Side-chain swaps in a nanobody designed against a VRR-NUC domain-containing protein

The target was a VRR-NUC domain-containing protein from Bacillota.

Target sequence: MRERDVEQYLKKQIKDRGGKSWKWTSPGVRGVPDQILTLPNGLVVFVEVKEENGRLRPDQQRVLDVLDALNQDTYVVYGKEGVDNLICDLEAWGMFDNGAR

Starting nanobody, numbered sequentially along the chain: QVQLVESGGGLVQAGGSLRLSCAASGITDSFSHTGWYRQAPGKERELVAGIYSRGSNMYYADSVKGRFTISRDNAKNTVYLQMNSLKPEDTAVYYCAAREGRSSNGYYWGQGTQVTVSS

In silico complex, binder last:
């Protein structure tokens, strides 16, 4: 599954559960995560999407480290299985629950 | 290896209070999510309270809002659940959980601590 296909799969899985996945571009800053998730519980999650055998670039690692230091929720997912695991994790942590605020 | 160890459970009368502690060891300063789940006999495990975004956002189940308070002491690598105005319905095994790193399957569970609330 190519990275673009993984990205589209993520978008559908989030949309089906009441969230929205937004493609993030940041002129002048390389390595921002691919997607910003806005979830029904009111939280925002940043997701770097990779195909199954992909790797983080050093600039991607640095941006994720900055987001972590600013107390943001970050994930890196690899392939379709990575998306499935993310969805299970978000469900387990109540992220799709409107009452979770 | 990361390990979570719960303590502070026990027997208490309805209306009483308990404070649960979850001590973490190993590589612990990167926890993005920490929380408390509970499981009563014959019931599914449920999320009771959570801390997200390294402490910036919190969740409480409707059944415990106003009675339970989750907090985190990063210097001690410890997560607390202050449980006030306890009810018999709060009787369960309470589990600590934490998410480390950026992986969607990189989380850990404690062994659980029993809380029993007598009427």
């Amino acid at each position: 599954m190519r990275e673009r296909d993984v990205e589209q799969y993520l978008k559908k899985q989030i949309k089906d559960r009441g969230g929205k996945s937004w493609k993030w571009t940041s002129p002048g800053v390389r390595g921002v995560p691919d997607q910003i998730l806005t979830l029904p519980n009111g939280l925002v999650v940043f997701v770097e999407v990779k195909e199954e055998n992909g790797r983080l670039r050093p600039d991607q690692q640095r941006v994720l480290d900055v987001l972590d230091a600013l107390n943001q929720d970050t994930y890196v997912v690899y392939g379709k299985e990575g998306v499935d695991n993310l969805i299970c994790d978000l469900e387990a942590w109540g992220m799709f629950d409107n009452g979770a605020r | 290896q990361v390990q979570l160890v719960e303590s502070g459970g026990g027997l208490v009368q309805a209306g009483g209070s308990l404070r649960l502690s979850c001590a973490a060891s190993g590589i612990t300063d990167s926890f993005s999510h920490t929380g408390w789940y509970r499981q009563a006999p014959g019931k599914e495990r449920e999320l009771v309270a959570g801390i997200y975004s390294r402490g910036s956002n919190m969740y409480y189940a409707d059944s415990v809002k106003g009675r339970f308070t989750i907090s985190r002491d990063n210097a001690k690598n410890t997560v607390y659940l202050q449980m006030n105005s306890l009810k018999p319905e709060d009787t369960a095994v309470y589990y600590c959980a934490a998410r480390e790193g950026r992986s969607s399957n990189g989380y850990y569970w404690g062994q659980g601590t029993q809380v029993t609330v007598s009427s």

All structures and binding effects described here were computed, and none was measured.

The first mutant, T34->M + S104->P, ranked better than the starting nanobody. In CDR3, S104 had hydrogen-bonded to the backbone of target G82. Proline gave up that bond but kept the contacts with target N85 and L86 and added Y75 and V77, suggesting that a compact nonpolar ring suited this patch. CDR1 position 34 only grazed target W93 with either side chain. Neither swap could be credited separately, and both entered the working design.

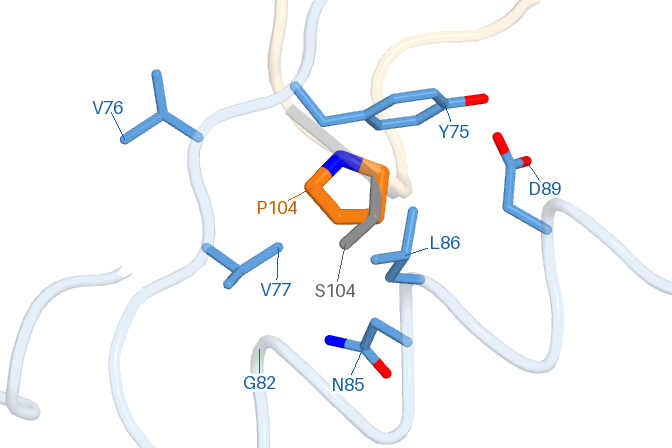
S104->P near target Y75, V77, N85 and L86, with the old side chain gray, the new one orange and target residues blue. Throughout, dashed lines are the polar contacts of just the one model drawn; some don't hold up in repeat predictions, and the text doesn't count them.

P104->L came out far behind in the prediction. Leucine reached target D89 but lost V77, and the backbone hydrogen bond between binder R102 and target V76 disappeared. Since leucine is also nonpolar, proline's shape or its restraint of the loop probably mattered.

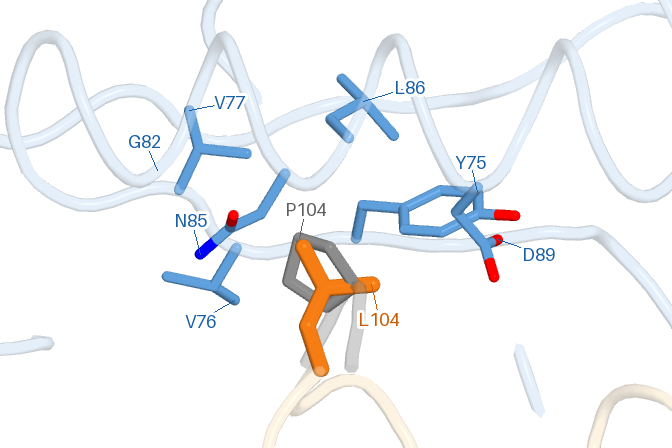
P104->L among target Y75, V77, N85, L86 and D89.

M34->W + Y59->N ranked worse. Tryptophan at 34 still made only marginal contact with target W93. In CDR2, N59 bonded to the backbone of target W93, replacing tyrosine's hydrogen bond to target D97, while binder H33 and A97 lost packing contacts. Either swap could have been responsible.

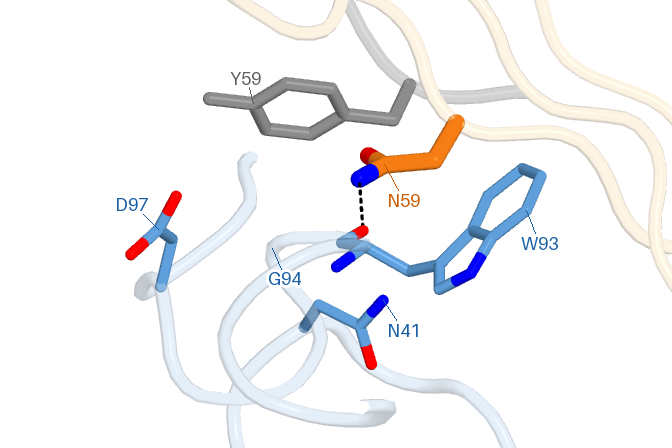
Y59->N near target W93, G94 and D97.

The CDR2 pair G55->S + N57->Y was expected to enhance affinity. Position 55 had no lasting target contact before or after. N57 had rested against target L43, whereas tyrosine also covered M95 and hydrogen-bonded to the W93 backbone, and binder Y59 settled against target W93 and G94. An aromatic ring on this hydrophobic surface was the likelier cause, though it was not tested alone. Both swaps joined the working design.

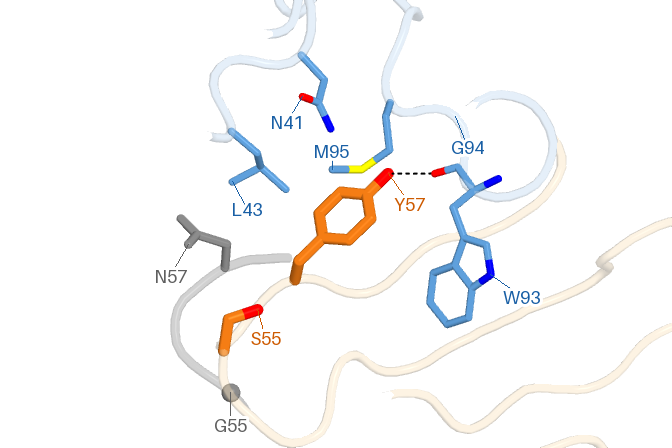
G55->S + N57->Y beside target L43, W93 and M95.

R54->Y + P104->E ranked far worse, and the complex could not be modelled reliably. CDR2 residue R54 had bonded to the backbone of target D68 and touched N71. Glutamate at 104 would have brought a charge to the largely nonpolar proline site, a plausible but unproven cause.

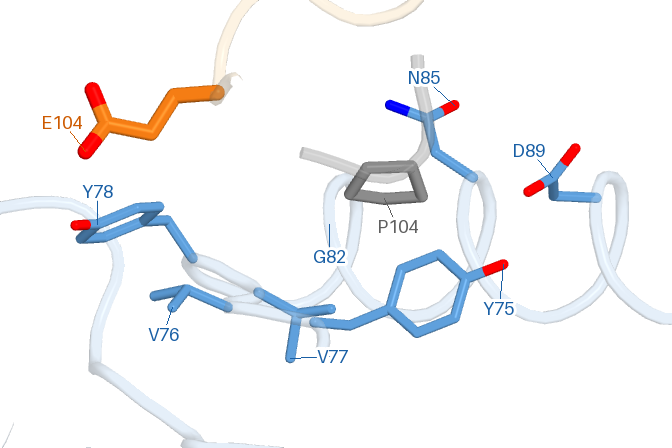
P104->E laid onto the earlier design's pose, near target Y75, V77 and D89.

Y59->N + P104->K also fell far behind in the prediction, with no dependable binding geometry. It removed both the ring lying against target W93 and G94 and the proline beside target Y75 and V77, so the loss could not be apportioned.

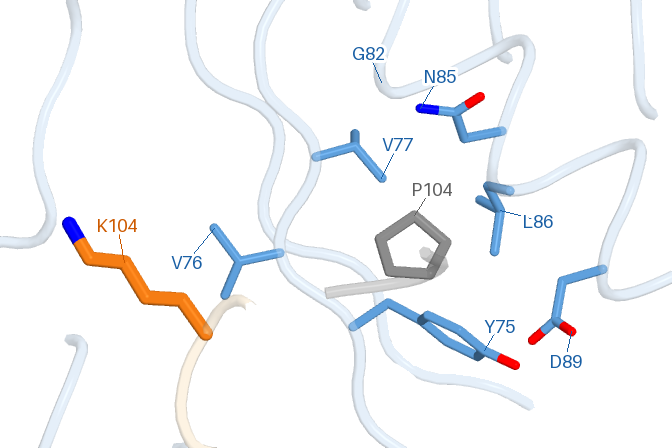
P104->K laid onto the earlier design's pose, near target Y75, V77 and L86.

P104->R + Y107->K was expected to reduce affinity sharply, and its placement was again uncertain. In CDR3, Y107 had lain against target D89 and hydrogen-bonded to both D89 and W93. Positive charges near that aspartate evidently did not make up for the two lost rings.

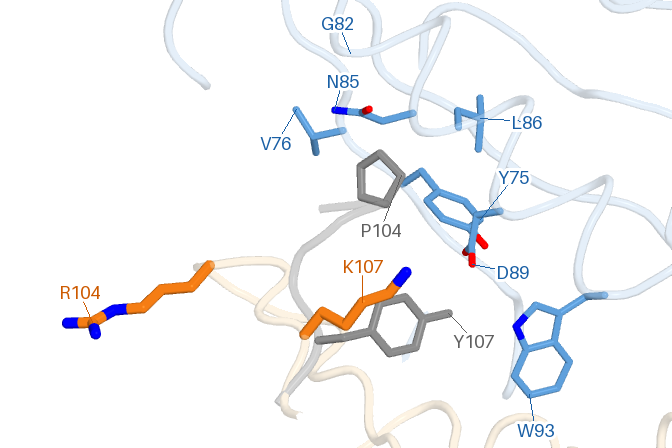
P104->R + Y107->K laid onto the earlier design's pose, near target Y75, D89 and W93.

H33->Y + Y107->W ranked far worse and yielded no trustworthy model. CDR1 residue H33 had leaned on target W93, which Y107 also contacted. Enlarging both side chains may have crowded that region, and tryptophan lacks the hydroxyl that tyrosine offers for hydrogen bonding.

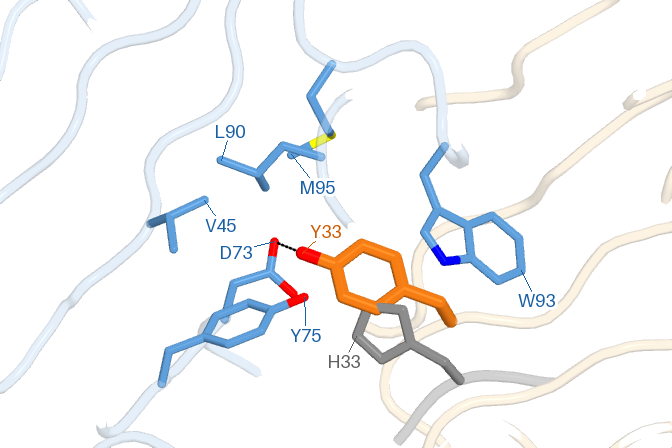
H33->Y near target D73, Y75 and W93.

With G101->N in CDR3, the mutant came out far behind in the prediction. Glycine had made no persistent contact, while asparagine hydrogen-bonded to target D68 and the backbones of Q72 and T74. However, binder R102 lost its packing against target Y75, and P104 left target V77. The new bonds apparently came at the cost of a loop shape that glycine had allowed.

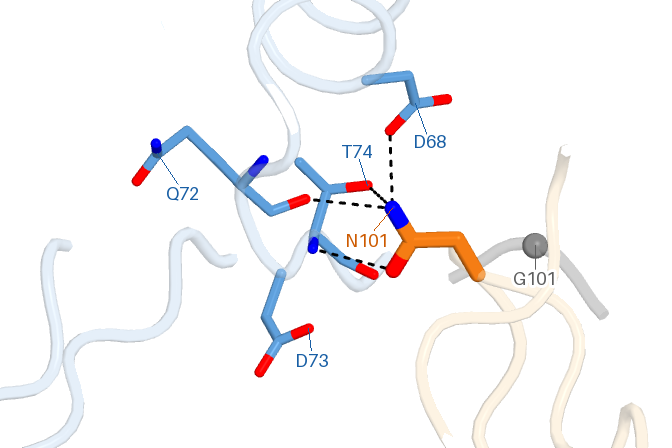
G101->N near target D68, Q72 and T74, with the old binder laid onto the new pose.

Y57->W + Y107->E ranked far worse. Tryptophan touched target N41 and L43 but lost M95 and the bond to the W93 backbone, and binder Y59 came away from target W93 and G94. E107 still bonded to target W93 but placed its negative charge beside target D89. Both the altered packing and the repulsion may have contributed.

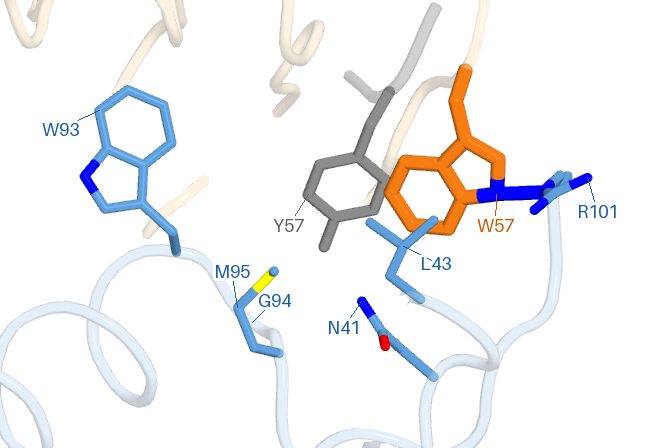
Y57->W near target N41, L43, W93 and M95.

H33->Y alone was expected to reduce affinity greatly. Tyrosine kept the contact with target W93 and gained packing and a hydrogen bond with target Y75, but binder Y57 lost its bond to the W93 backbone. The larger ring may have disturbed its neighbours, and this swap could by itself have accounted for the poor result alongside Y107->W.

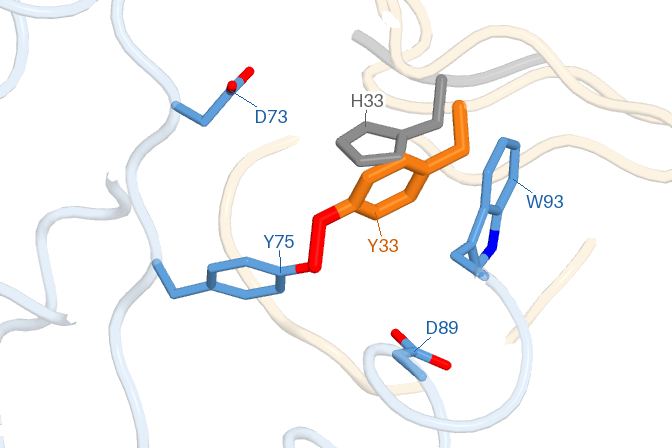
H33->Y near target Y75 and W93.

R102->A ranked worse. This CDR3 arginine had formed salt bridges with target D65 and D68, hydrogen-bonded to T74 and the L64 backbone, and lain along L64, T74, Y75 and V76. Alanine retained only the Y75 contact and the backbone pairing with V76. The acidic helix face thus appeared to favor a long, positively charged side chain.

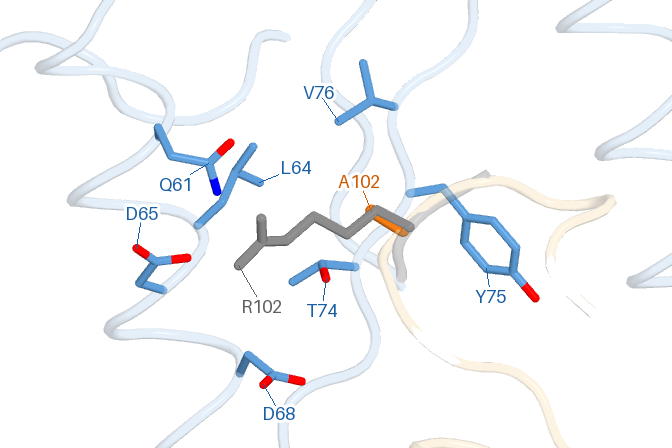
R102->A beside target L64, D65, D68 and V76.

S103->E + Y107->L came out behind in the prediction. In CDR3, S103 had only brushed target Y75 and V76, and glutamate instead met target Y78. Leucine could not reproduce the hydrogen bonds of Y107 and scarcely reached target D89 or W93. Binder Y57 also lost its bond to the target backbone. The missing bonds offered a likely explanation, although neither swap was isolated.

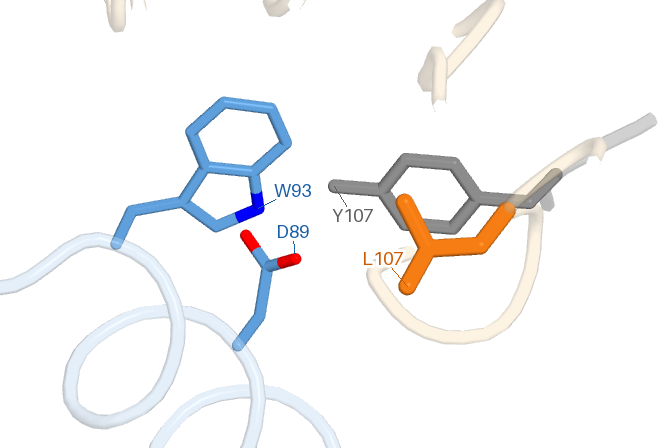
Y107->L near target D89 and W93.

I51->T in CDR2 ranked far worse. Both side chains made only glancing contact with target W93, so the contacts did not explain the result. Isoleucine may have supported the loop from within the nanobody.

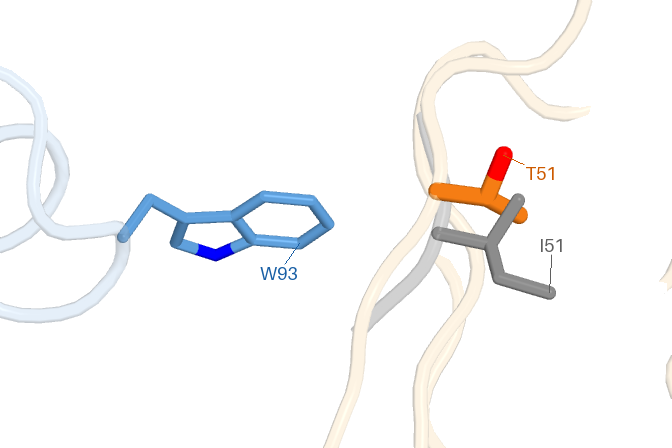
I51->T near target W93.

H33->L was expected to reduce affinity. Leucine lay against target W93 as histidine had, but binder Y107 lost its hydrogen bond to that tryptophan. Hydrophobic contact alone seemed insufficient at position 33.

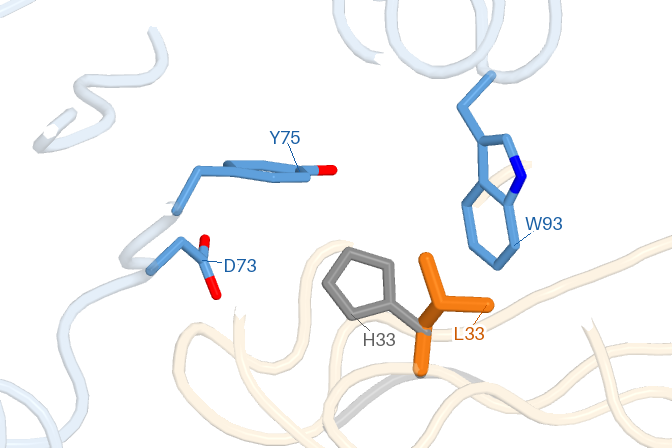
H33->L near target D73, Y75 and W93.

Y52->L came out ahead in the prediction and joined the working design. This CDR2 tyrosine had touched target D73, W93 and M95 and hydrogen-bonded to D73. Leucine kept only the hydrophobic contacts with W93 and M95. In the new model, binder H33 bonded to target Y75 and binder R99 formed a salt bridge with target D73, so the smaller side chain may have freed the aspartate for a charged partner.

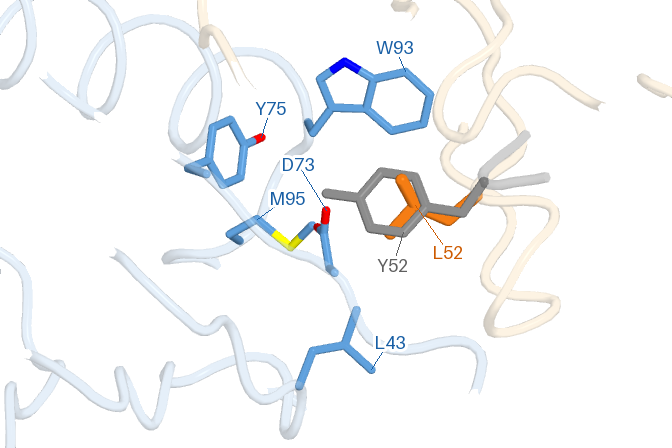
Y52->L among target D73, W93 and M95.

Against this updated working design, H33->N ranked far worse. Asparagine remained beside target W93 but lost the hydrogen bond to target Y75, and the salt bridge from binder R99 to target D73 vanished. Larger, nonpolar and smaller polar replacements had all fared worse, suggesting that histidine's particular size and polarity suited the site.

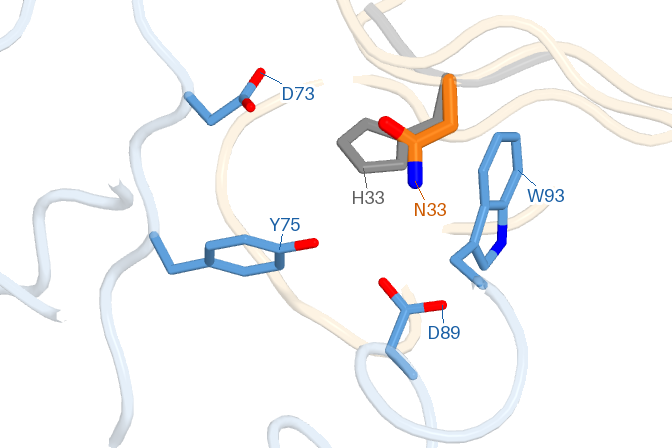
H33->N near target D73, Y75 and W93.

H33->N + R54->N ranked worse than the working design. N33 again lacked the bond to target Y75, and binder R99 lost its bond to the target T74 backbone. N54 sat against target N71, which R54 by then hardly reached. The loss was smaller than with H33->N alone, so R54->N may have compensated in part, but it was never tested separately.

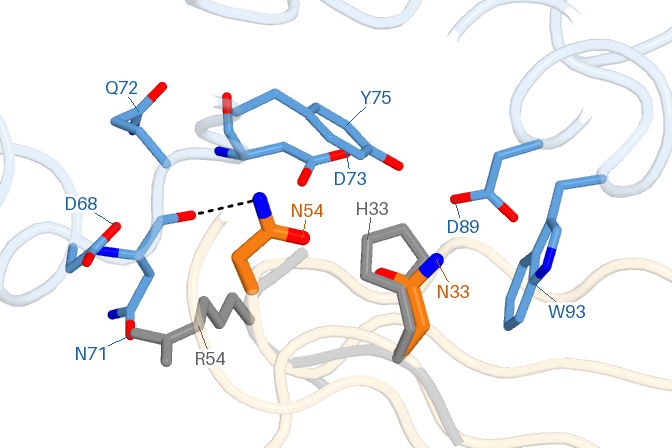
H33->N + R54->N near target N71, D73, Y75 and W93.

The best design was therefore the Y52->L mutant, which carried T34->M + Y52->L + G55->S + N57->Y + S104->P. It ranked far better than the starting nanobody, although its modelled interface was only moderately confident.

Final sequence: QVQLVESGGGLVQAGGSLRLSCAASGITDSFSHMGWYRQAPGKERELVAGILSRSSYMYYADSVKGRFTISRDNAKNTVYLQMNSLKPEDTAVYYCAAREGRSPNGYYWGQGTQVTVSS

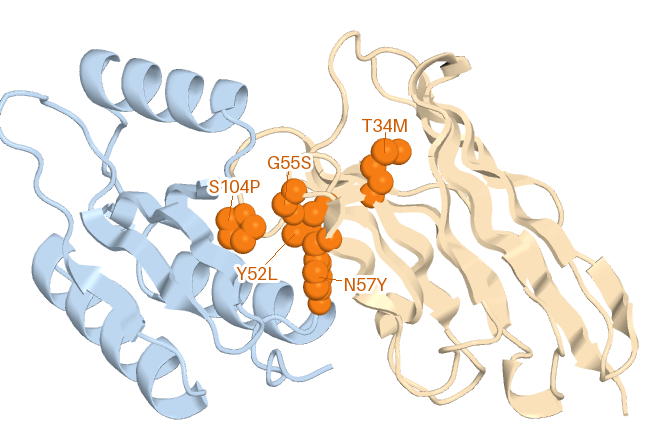
The final complex, with the target pale blue, the binder pale orange and side chains that differ from the start as orange spheres.

For this target, the predictions favored a close hydrophobic fit around its W93, M95 and L43, supplied by binder L52, Y57, Y59 and framework L47, with histidine at 33 linking target W93 and Y75. The target's acidic residues were matched by arginines, R102 for D65 and D68 and R99 for D73. Binder position 104 favored proline against target Y75, V77, N85 and L86. Position 107 appeared to favor a tyrosine bonding to target D89 and W93, though it was only ever changed in pairs. Binder G101 and I51 were best retained despite making little contact. The predictions argued against replacing H33 and, less directly, against charge at 104, an acidic side chain beside target D89, and tryptophan at 57 or 107. Added hydrogen bonds were no advantage when they came with the loss of neighbouring contacts.